Scientist: The target is a bacterial addiction module antidote protein of the HigA family: MVDRYPSGKIHRPPTHPGAILREDTLPELGLSVTAFARGIHASRQSVHKILAEKKGITPEMALKIGKFLGNGPTLWLKMQQAYDLYRAERAIADELETIDACRGQ

The starting binder is a nanobody, numbered sequentially along its chain: QVQLVESGGGLVQAGGTLKLSCAASGSVSRFIQMAWYRQAPGKQRELVASIFNNGFEEYADSVKGRFTISKDNAENTLYLRMNSLKPEDTAVYYCKATVLAPLGTTSYWGQGTQVTVSS

The predicted pose of the binder on its target:
Amino acid sequence: MVDRYPSGKIHRPPTHPGAILREDTLPELGLSVTAFARGIHASRQSVHKILAEKKGITPEMALKIGKFLGNGPTLWLKMQQAYDLYRAERAIADELETIDACRGQ
Amino acid sequence: QVQLVESGGGLVQAGGTLKLSCAASGSVSRFIQMAWYRQAPGKQRELVASIFNNGFEEYADSVKGRFTISKDNAENTLYLRMNSLKPEDTAVYYCKATVLAPLGTTSYWGQGTQVTVSS
């Protein structure tokens, strides 16, 4: 369940690209983790961590996944970027409040 | 859209051979994968074999060494050569083709062809 509150803050994180792979892509293609890892020339451990949302998709990994699946790296990187930005914003929220915009006046 | 039509099913004696075909028609970007699934009475549909557009193949353990998947890209036709058939291979065999769109996957299914293996 995901809602946006009137406060303007997103109260849940954007979807991690690993969730798309775990819940849609791999099941629809009938791919086990082992087969997928073999197809993209990655370790099973790396793939497991991505699917568990414990590891982000790097540009290199996005290229491998995008080449294998034929949809290119951009989709994967955009989802990862949105997820990372959400987490970073929350992690440095207090510091952001102290940074004034260049047009402060 | 996309239509998939299977053919080549039938009745065969145990130990025999069949070749299934699946002709794809319609206008679609490249399929990233085509696959054969099967469903025996009272059982769930299961993957038999798949082939990706880059040649990557997967087989169910129960058919490894006996079945061979292949694809003729010029004819958009998927094949399954089934050797050493067993009664437990009896099922309706379905052709599946999958397209990756920017926001997800779309799969197309044929109507199936019956394979019956008698002892």
């Amino acid at each position: 369940m995901v809602d946006r509150y009137p406060s303007g803050k997103i109260h849940r994180p954007p979807t991690h690209p690993g969730a798309i792979l775990r819940e849609d892509t791999l099941p629809e293609l009938g791919l086990s983790v082992t087969a997928f890892a073999r197809g993209i020339h990655a370790s099973r451990q790396s793939v497991h961590k991505i699917l568990a949302e414990k590891k982000g998709i790097t540009p290199e990994m996005a290229l491998k996944i995008g080449k294998f699946l034929g949809n290119g790296p951009t989709l994967w990187l955009k989802m990862q970027q949105a997820y990372d930005l959400y987490r970073a914003e929350r992690a440095i929220a207090d510091e952001l409040e102290t940074i004034d915009a260049c047009r402060g006046q | 859209q996309v239509q998939l039509v299977e053919s080549g099913g039938g009745l065969v004696q145990a130990g025999g051979t069949l070749k299934l075909s699946c002709a794809a028609s319609g206008s679609v970007s490249r399929f990233i994968q085509m696959a054969w699934y099967r469903q025996a009475p009272g059982k769930q549909r299961e993957l038999v074999a798949s082939i990706f557009n880059n040649g990557f193949e997967e087989y169910a353990d129960s058919v490894k060494g006996r079945f061979t998947i292949s694809k003729d890209n010029a004819e958009n036709t998927l094949y399954l050569r089934m050797n050493s058939l067993k009664p437990e291979d009896t099922a309706v065999y379905y052709c599946k083709a999958t397209v990756l769109a920017p926001l997800g996957t779309t799969s197309y299914w044929g109507q199936g062809t019956q394979v019956t293996v008698s002892s």

How does it sit on the target?

Colleague: Every structure and outcome here is a computed prediction, untested by experiment. The binder's Gln33, Phe52 and Thr98 gather around target Leu29, while its Ile32 rests on target Leu69. In CDR2, Phe56 and Glu58 meet the target helix carrying Arg38. CDR3 lays Leu100 and Leu103 near target Leu69 and Leu75, and brings Lys96, Thr105 and Ser107 to the target's acidic patch at Asp24 and Glu28.

Scientist: The opening round combines F52W, F56I and E58D. What is the predicted effect on binding?

Colleague: Decline, and a large one. In the starting CDR2, Phe52 lies against target Leu29, Leu31 and Phe68, Phe56 covers target Arg38, Gly39 and Phe68, and Glu58 forms a salt bridge with that arginine. The variant has no reliable placement. Enlarging one ring, removing the other and shortening the acid may spoil the fit, but the blame cannot be divided.

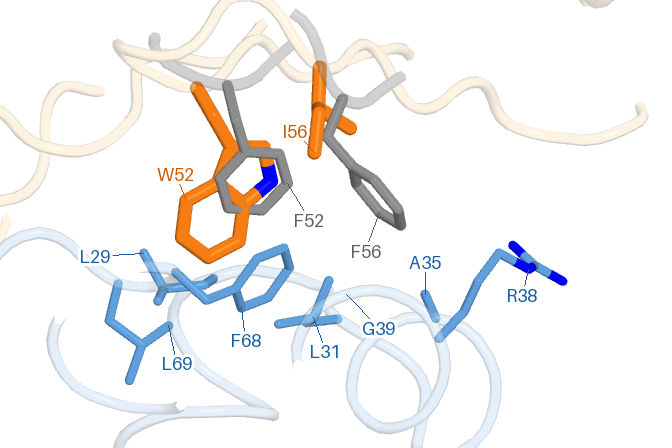
F52W and F56I near target Leu29, Leu31, Arg38 and Phe68, with old side chains gray, new ones orange and target residues blue. Dashes in these pictures mark polar contacts in a single prediction; only those that persist from model to model count as bonds in the text.

Scientist: Is Q33D expected to make the binder engage more strongly?

Colleague: No, far less strongly. Gln33 in CDR1 rests against target Leu29 and hydrogen-bonds to its backbone. With aspartate, the binding geometry is uncertain. It is shorter and cannot donate a hydrogen bond, and its charge probably sits poorly near target Glu28.

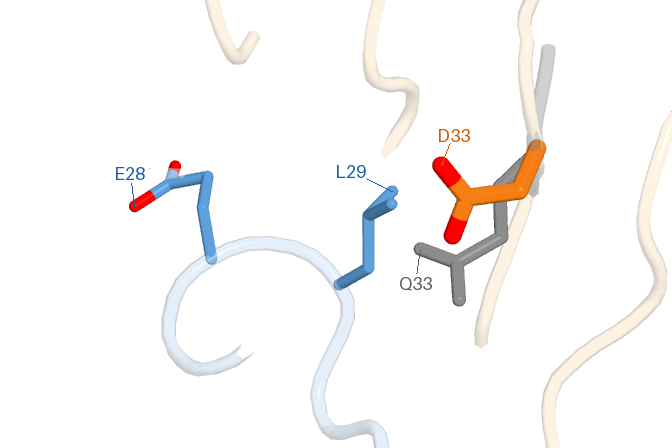
Q33D overlaid on the earlier design's pose, beside target Glu28 and Leu29.

Scientist: Your verdict on S107H: a help, a hindrance or neither?

Colleague: A hindrance to predicted binding. Ser107 in CDR3 hydrogen-bonds to target Glu28, whereas the histidine variant cannot be placed with confidence. A ring may fit less easily than the small hydroxyl does.

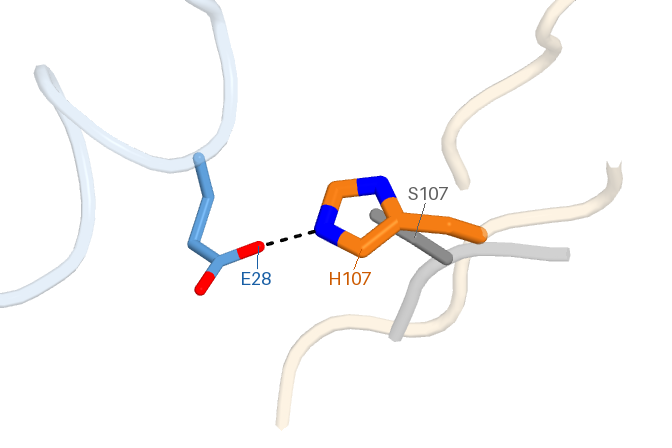
S107H beside target Glu28.

Scientist: Does the V99S variant hold on as well as before?

Colleague: Yes, about as well, by prediction. Neither valine nor serine at this CDR3 position keeps steady contact with the target, which may explain the tolerance. Binder Thr105 stops packing against target Glu28, at no evident cost. The starting design remains the current lead.

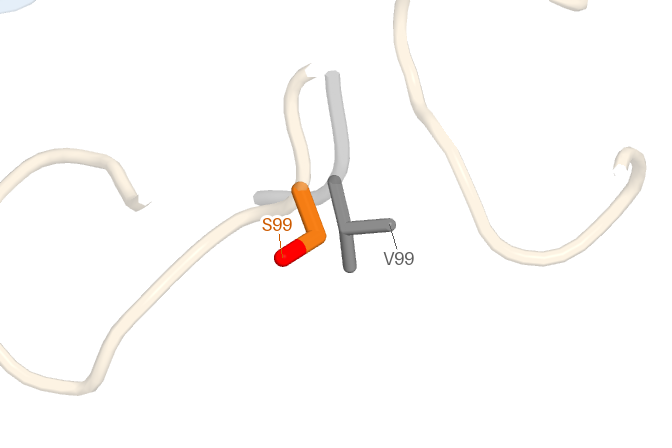
V99S, with no target residue close enough to draw.

Scientist: Is it true that F52L, F56W and S107Y together would leave binding unaffected?

Colleague: No, predicted binding drops sharply. Both binder phenylalanines that meet target Phe68 are replaced, as is the serine bonded to target Glu28, and no dependable pose emerges. Leucine and tryptophan are still hydrophobic, so shape may matter in CDR2, although the bulky tyrosine could also be responsible.

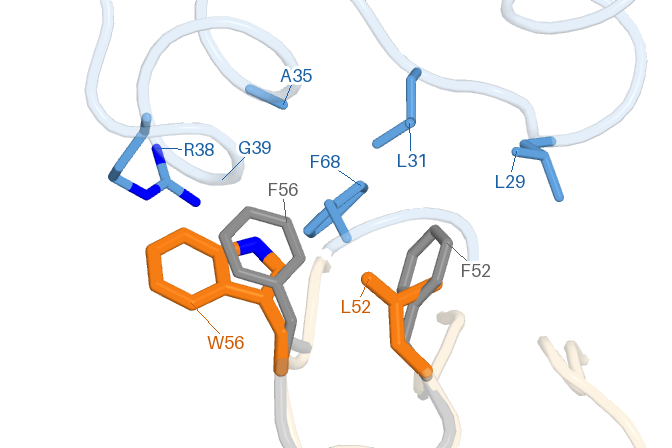
F52L and F56W overlaid on the earlier design's pose, near target Leu29, Leu31, Arg38 and Phe68.

Scientist: True or false: L100W, T105N and S107K would favor binding over the current lead.

Colleague: False; they are predicted to disfavor it heavily. In the current lead, Leu100 lies against target Leu69 and Asn71, Thr105 hydrogen-bonds to target Asp24, and Ser107 to target Glu28. The variant's placement is unresolved. Lysine might seem suited to an acidic patch, but any benefit is hidden in this combined change to CDR3.

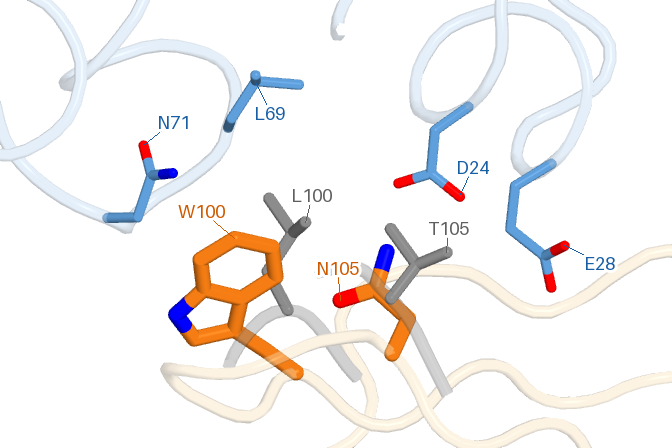
L100W and T105N with target Asp24, Glu28, Leu69 and Asn71.

Scientist: Give me a verdict on the computed effect of E58N.

Colleague: Improvement. Binder Glu58 touches target Ala35 and pairs with target Arg38, while asparagine instead hydrogen-bonds to the backbone of target Gly30. Binder Ile32 also loses its contact with target Leu69. An exposed salt bridge often contributes little because water competes for both charges, so the backbone bond may be a good trade. E58N is carried forward.

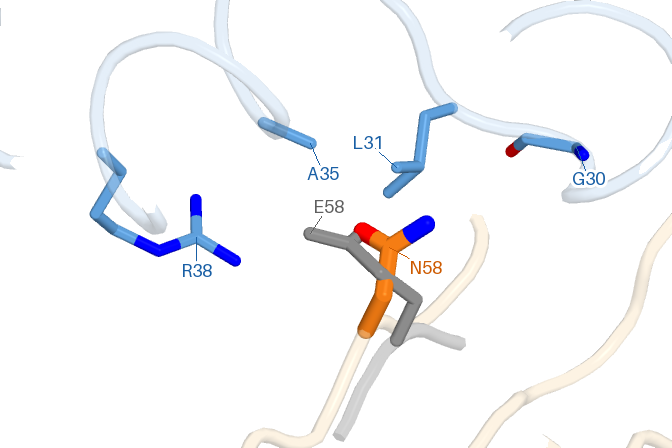
E58N among target Gly30, Leu31, Ala35 and Arg38.

Scientist: Will S107R let this new lead engage more strongly?

Colleague: No, less strongly in the prediction. The serine's hydrogen bond to target Glu28 gives way to a salt bridge and packing with the same residue. Those contacts look favorable and do not explain the loss, though pinning down a long, flexible side chain may carry a cost.

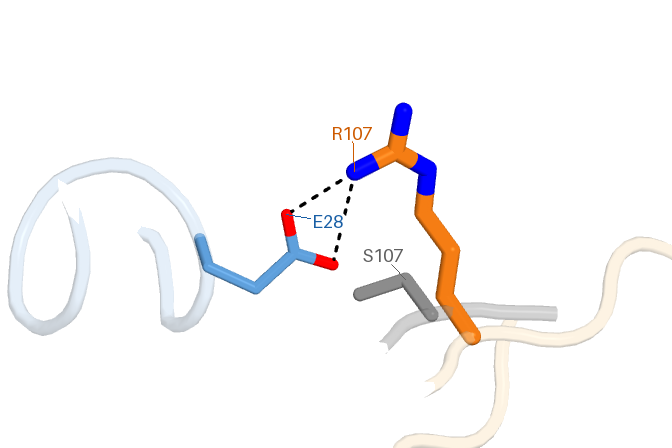
S107R next to target Glu28.

Scientist: Would F56L help binding, hinder it or do neither?

Colleague: It is predicted to hinder it greatly. The binder's Phe56 ring spans target Arg38, Gly39 and Phe68, and with leucine there is no trustworthy pose. This round isolates position 56, and suggests that hydrophobicity alone is insufficient. A flat ring probably lies over the glycine better than a branched side chain can.

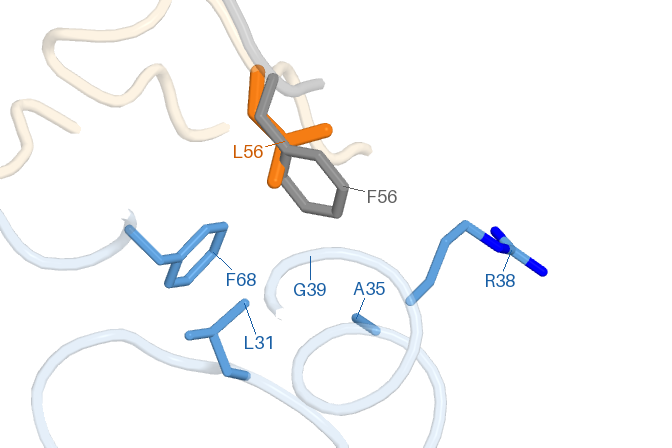
F56L facing target Arg38, Gly39 and Phe68.

Scientist: With N53R, does the binder keep its grip?

Colleague: Yes, its modelled grip is about the same. Asn53 in CDR2 has no consistent target contact, and arginine only grazes target Leu69 and Gly70, probably too lightly to matter. The current lead keeps asparagine.

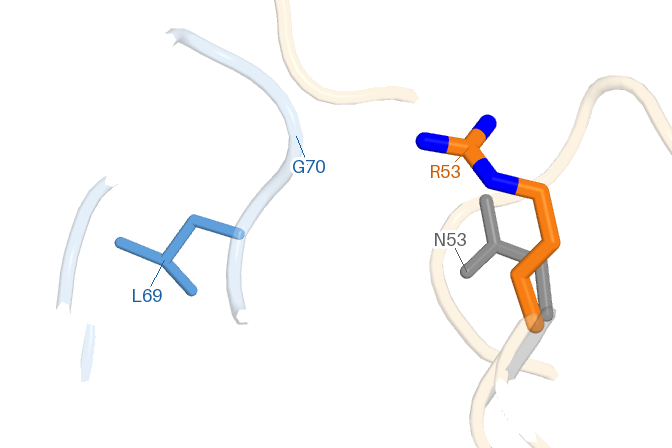
N53R near target Leu69 and Gly70.

Scientist: Would P102G leave binding unchanged?

Colleague: No, predicted binding rises a great deal. Pro102 in CDR3 just brushes target Leu75, whereas glycine makes a backbone hydrogen bond to target Asn71. The neighboring binder Leu103 also settles against target Leu75, Trp76 and Met79. Proline restricts the backbone and lacks an amide hydrogen, so glycine plausibly frees the loop to reach this hydrophobic patch. P102G joins E58N in the current lead.

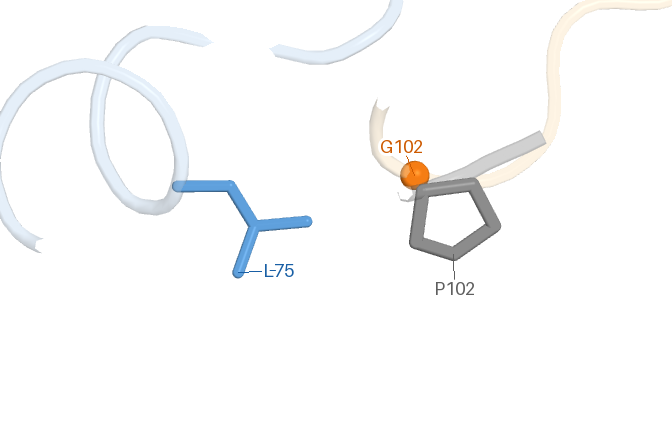
P102G beside target Leu75.

Scientist: True or false: adding S50L, N58V and L103Y would favor binding.

Colleague: False; computed binding is far poorer. In the current lead, Ser50 skims target Leu29, Asn58 bonds to target Gly30, and Leu103 occupies that hydrophobic patch. The variant has no convincing pose. Valine cannot make a side-chain hydrogen bond, and the larger residues at 50 and 103 may crowd the interface, but their effects cannot be separated.

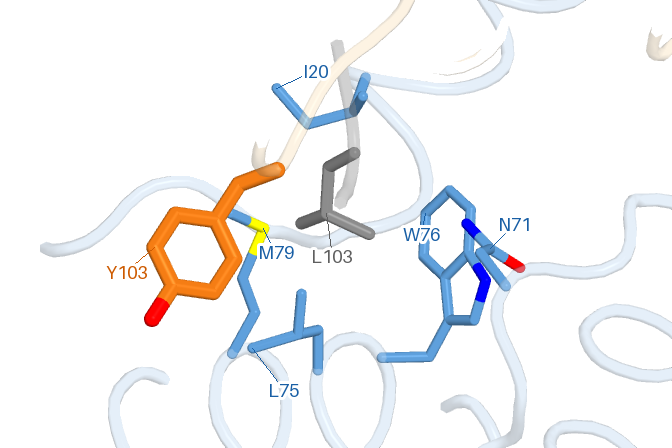
L103Y overlaid on the earlier design's pose, with target Ile20, Asn71, Leu75, Trp76 and Met79.

Scientist: How would you sum up F56D, T105I and S107R?

Colleague: Decline, predicted to be steep. The binder gives up its ring against target Arg38, Gly39 and Phe68, along with the hydroxyls that bond to target Asp24 and Glu28, and where it would sit is unclear. Replacing Phe56 and introducing Arg107 are each unfavorable in other rounds, so this says little about isoleucine at 105.

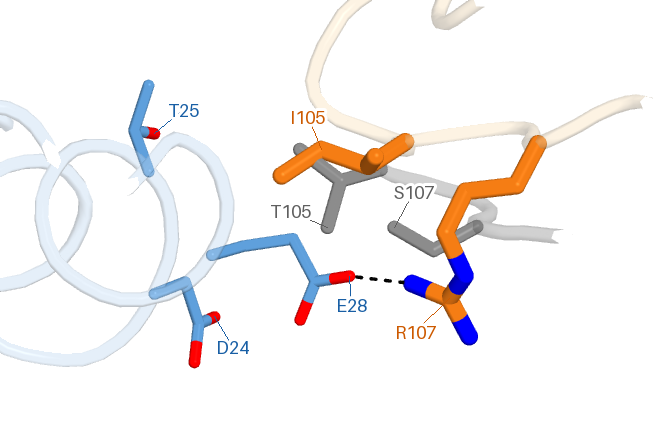
T105I and S107R by target Asp24, Thr25 and Glu28.

Scientist: Does S50D make for stronger engagement?

Colleague: No, weaker engagement is expected. Serine and aspartate both make only glancing contact with target Leu29, but other contacts shift. Binder Leu47 and Asn58 lose their contacts with target Gly30, and binder Lys96 loses the salt bridge it makes to target Glu28 in the current lead. Binder Ser107 gains packing against that glutamate. The added charge may unsettle the surrounding interface.

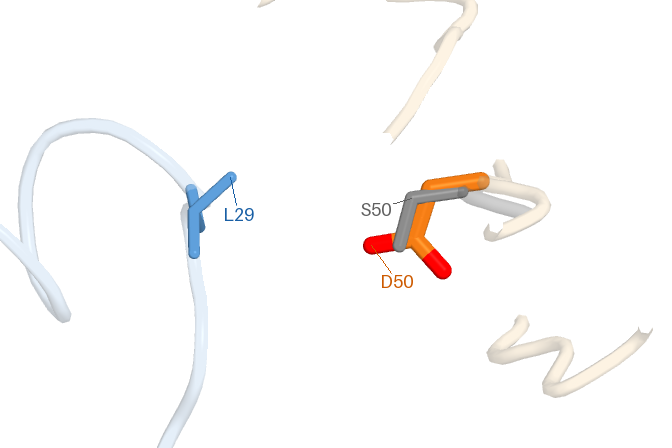
S50D near target Leu29.

Scientist: And N58D: help, hindrance or neither?

Colleague: Neither, really, for predicted binding. The hydrogen bond to target Gly30 is exchanged for a salt bridge with target Arg38, and binder Ile32 shifts from target Leu29 to Leu69. Since aspartate matches asparagine, which outdoes glutamate, a short polar side chain may matter more than the particular bond. Asn58 stays.

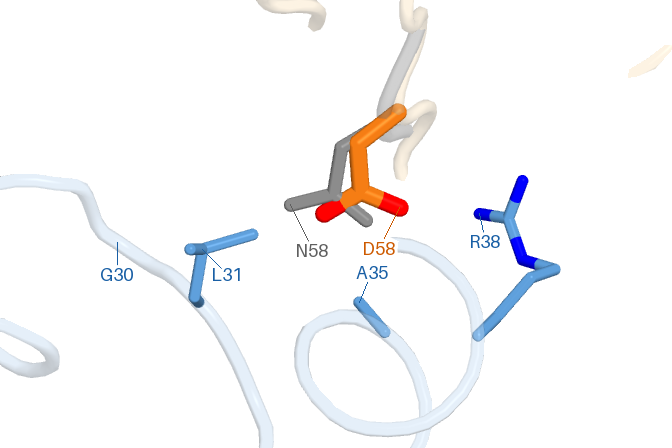
N58D among target Gly30, Leu31, Ala35 and Arg38.

Scientist: Does a variant with I32L, N53R and T105L hold on as well as the current lead?

Colleague: Yes, and even better, as modelled. In CDR1, Ile32 touches target Leu29, while Leu32 reaches both that residue and target Leu69. Binder Arg53 again just grazes target Leu69 and Gly70. In CDR3, Leu105 gives up threonine's hydrogen bond to target Asp24 and lies against target Thr25 as well as Glu28. Broader packing by the leucines is a plausible cause, given that N53R alone changes little, but neither is tested separately. All three substitutions are kept.

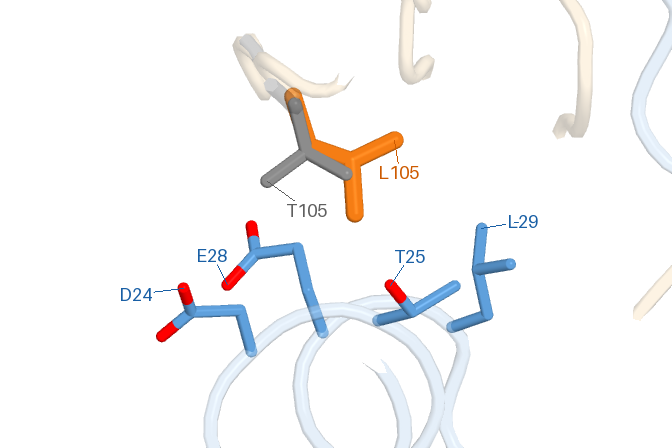
T105L with target Asp24, Thr25, Glu28 and Leu29.

Scientist: Which design comes out best overall?

Colleague: The one carrying I32L, N53R, E58N, P102G and T105L. It is predicted to bind far better than the start, with a confidently modelled interface: QVQLVESGGGLVQAGGTLKLSCAASGSVSRFLQMAWYRQAPGKQRELVASIFRNGFENYADSVKGRFTISKDNAENTLYLRMNSLKPEDTAVYYCKATVLAGLGLTSYWGQGTQVTVSS

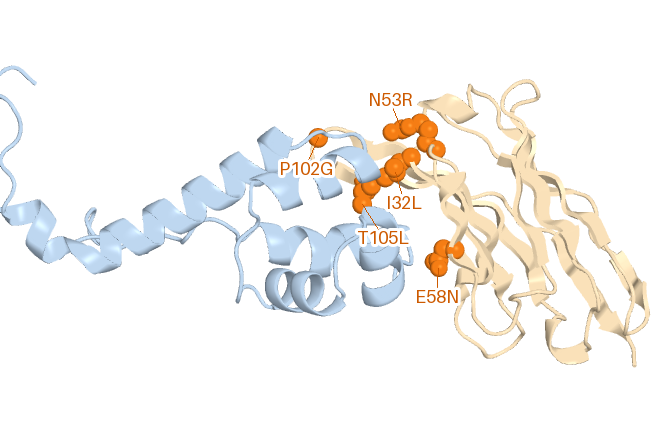
The whole final complex, with the target pale blue, the binder pale orange and side chains that differ from the start as orange spheres.

Scientist: So what does this target want from a binder?

Colleague: The predictions favor hydrophobic packing supported by hydrogen bonds. Around target Leu29, Phe68 and Leu69, that means binder Leu32, Phe52, Thr98 and Leu100, with the most direct evidence for Gln33 and the Phe56 ring. Binder position 58 does best with a short polar residue, asparagine or aspartate. In CDR3, glycine at 102 appears to let Leu103 reach target Leu75, Trp76 and Met79, while Lys96, Leu105 and a small Ser107 suit the area around target Glu28.

Binder positions 53 and 99 tolerate the substitutions tried. The predictions argue against aspartate at 33 or 50, bulky residues at 107 even when their charge complements the target's, and replacing the phenylalanine at 56.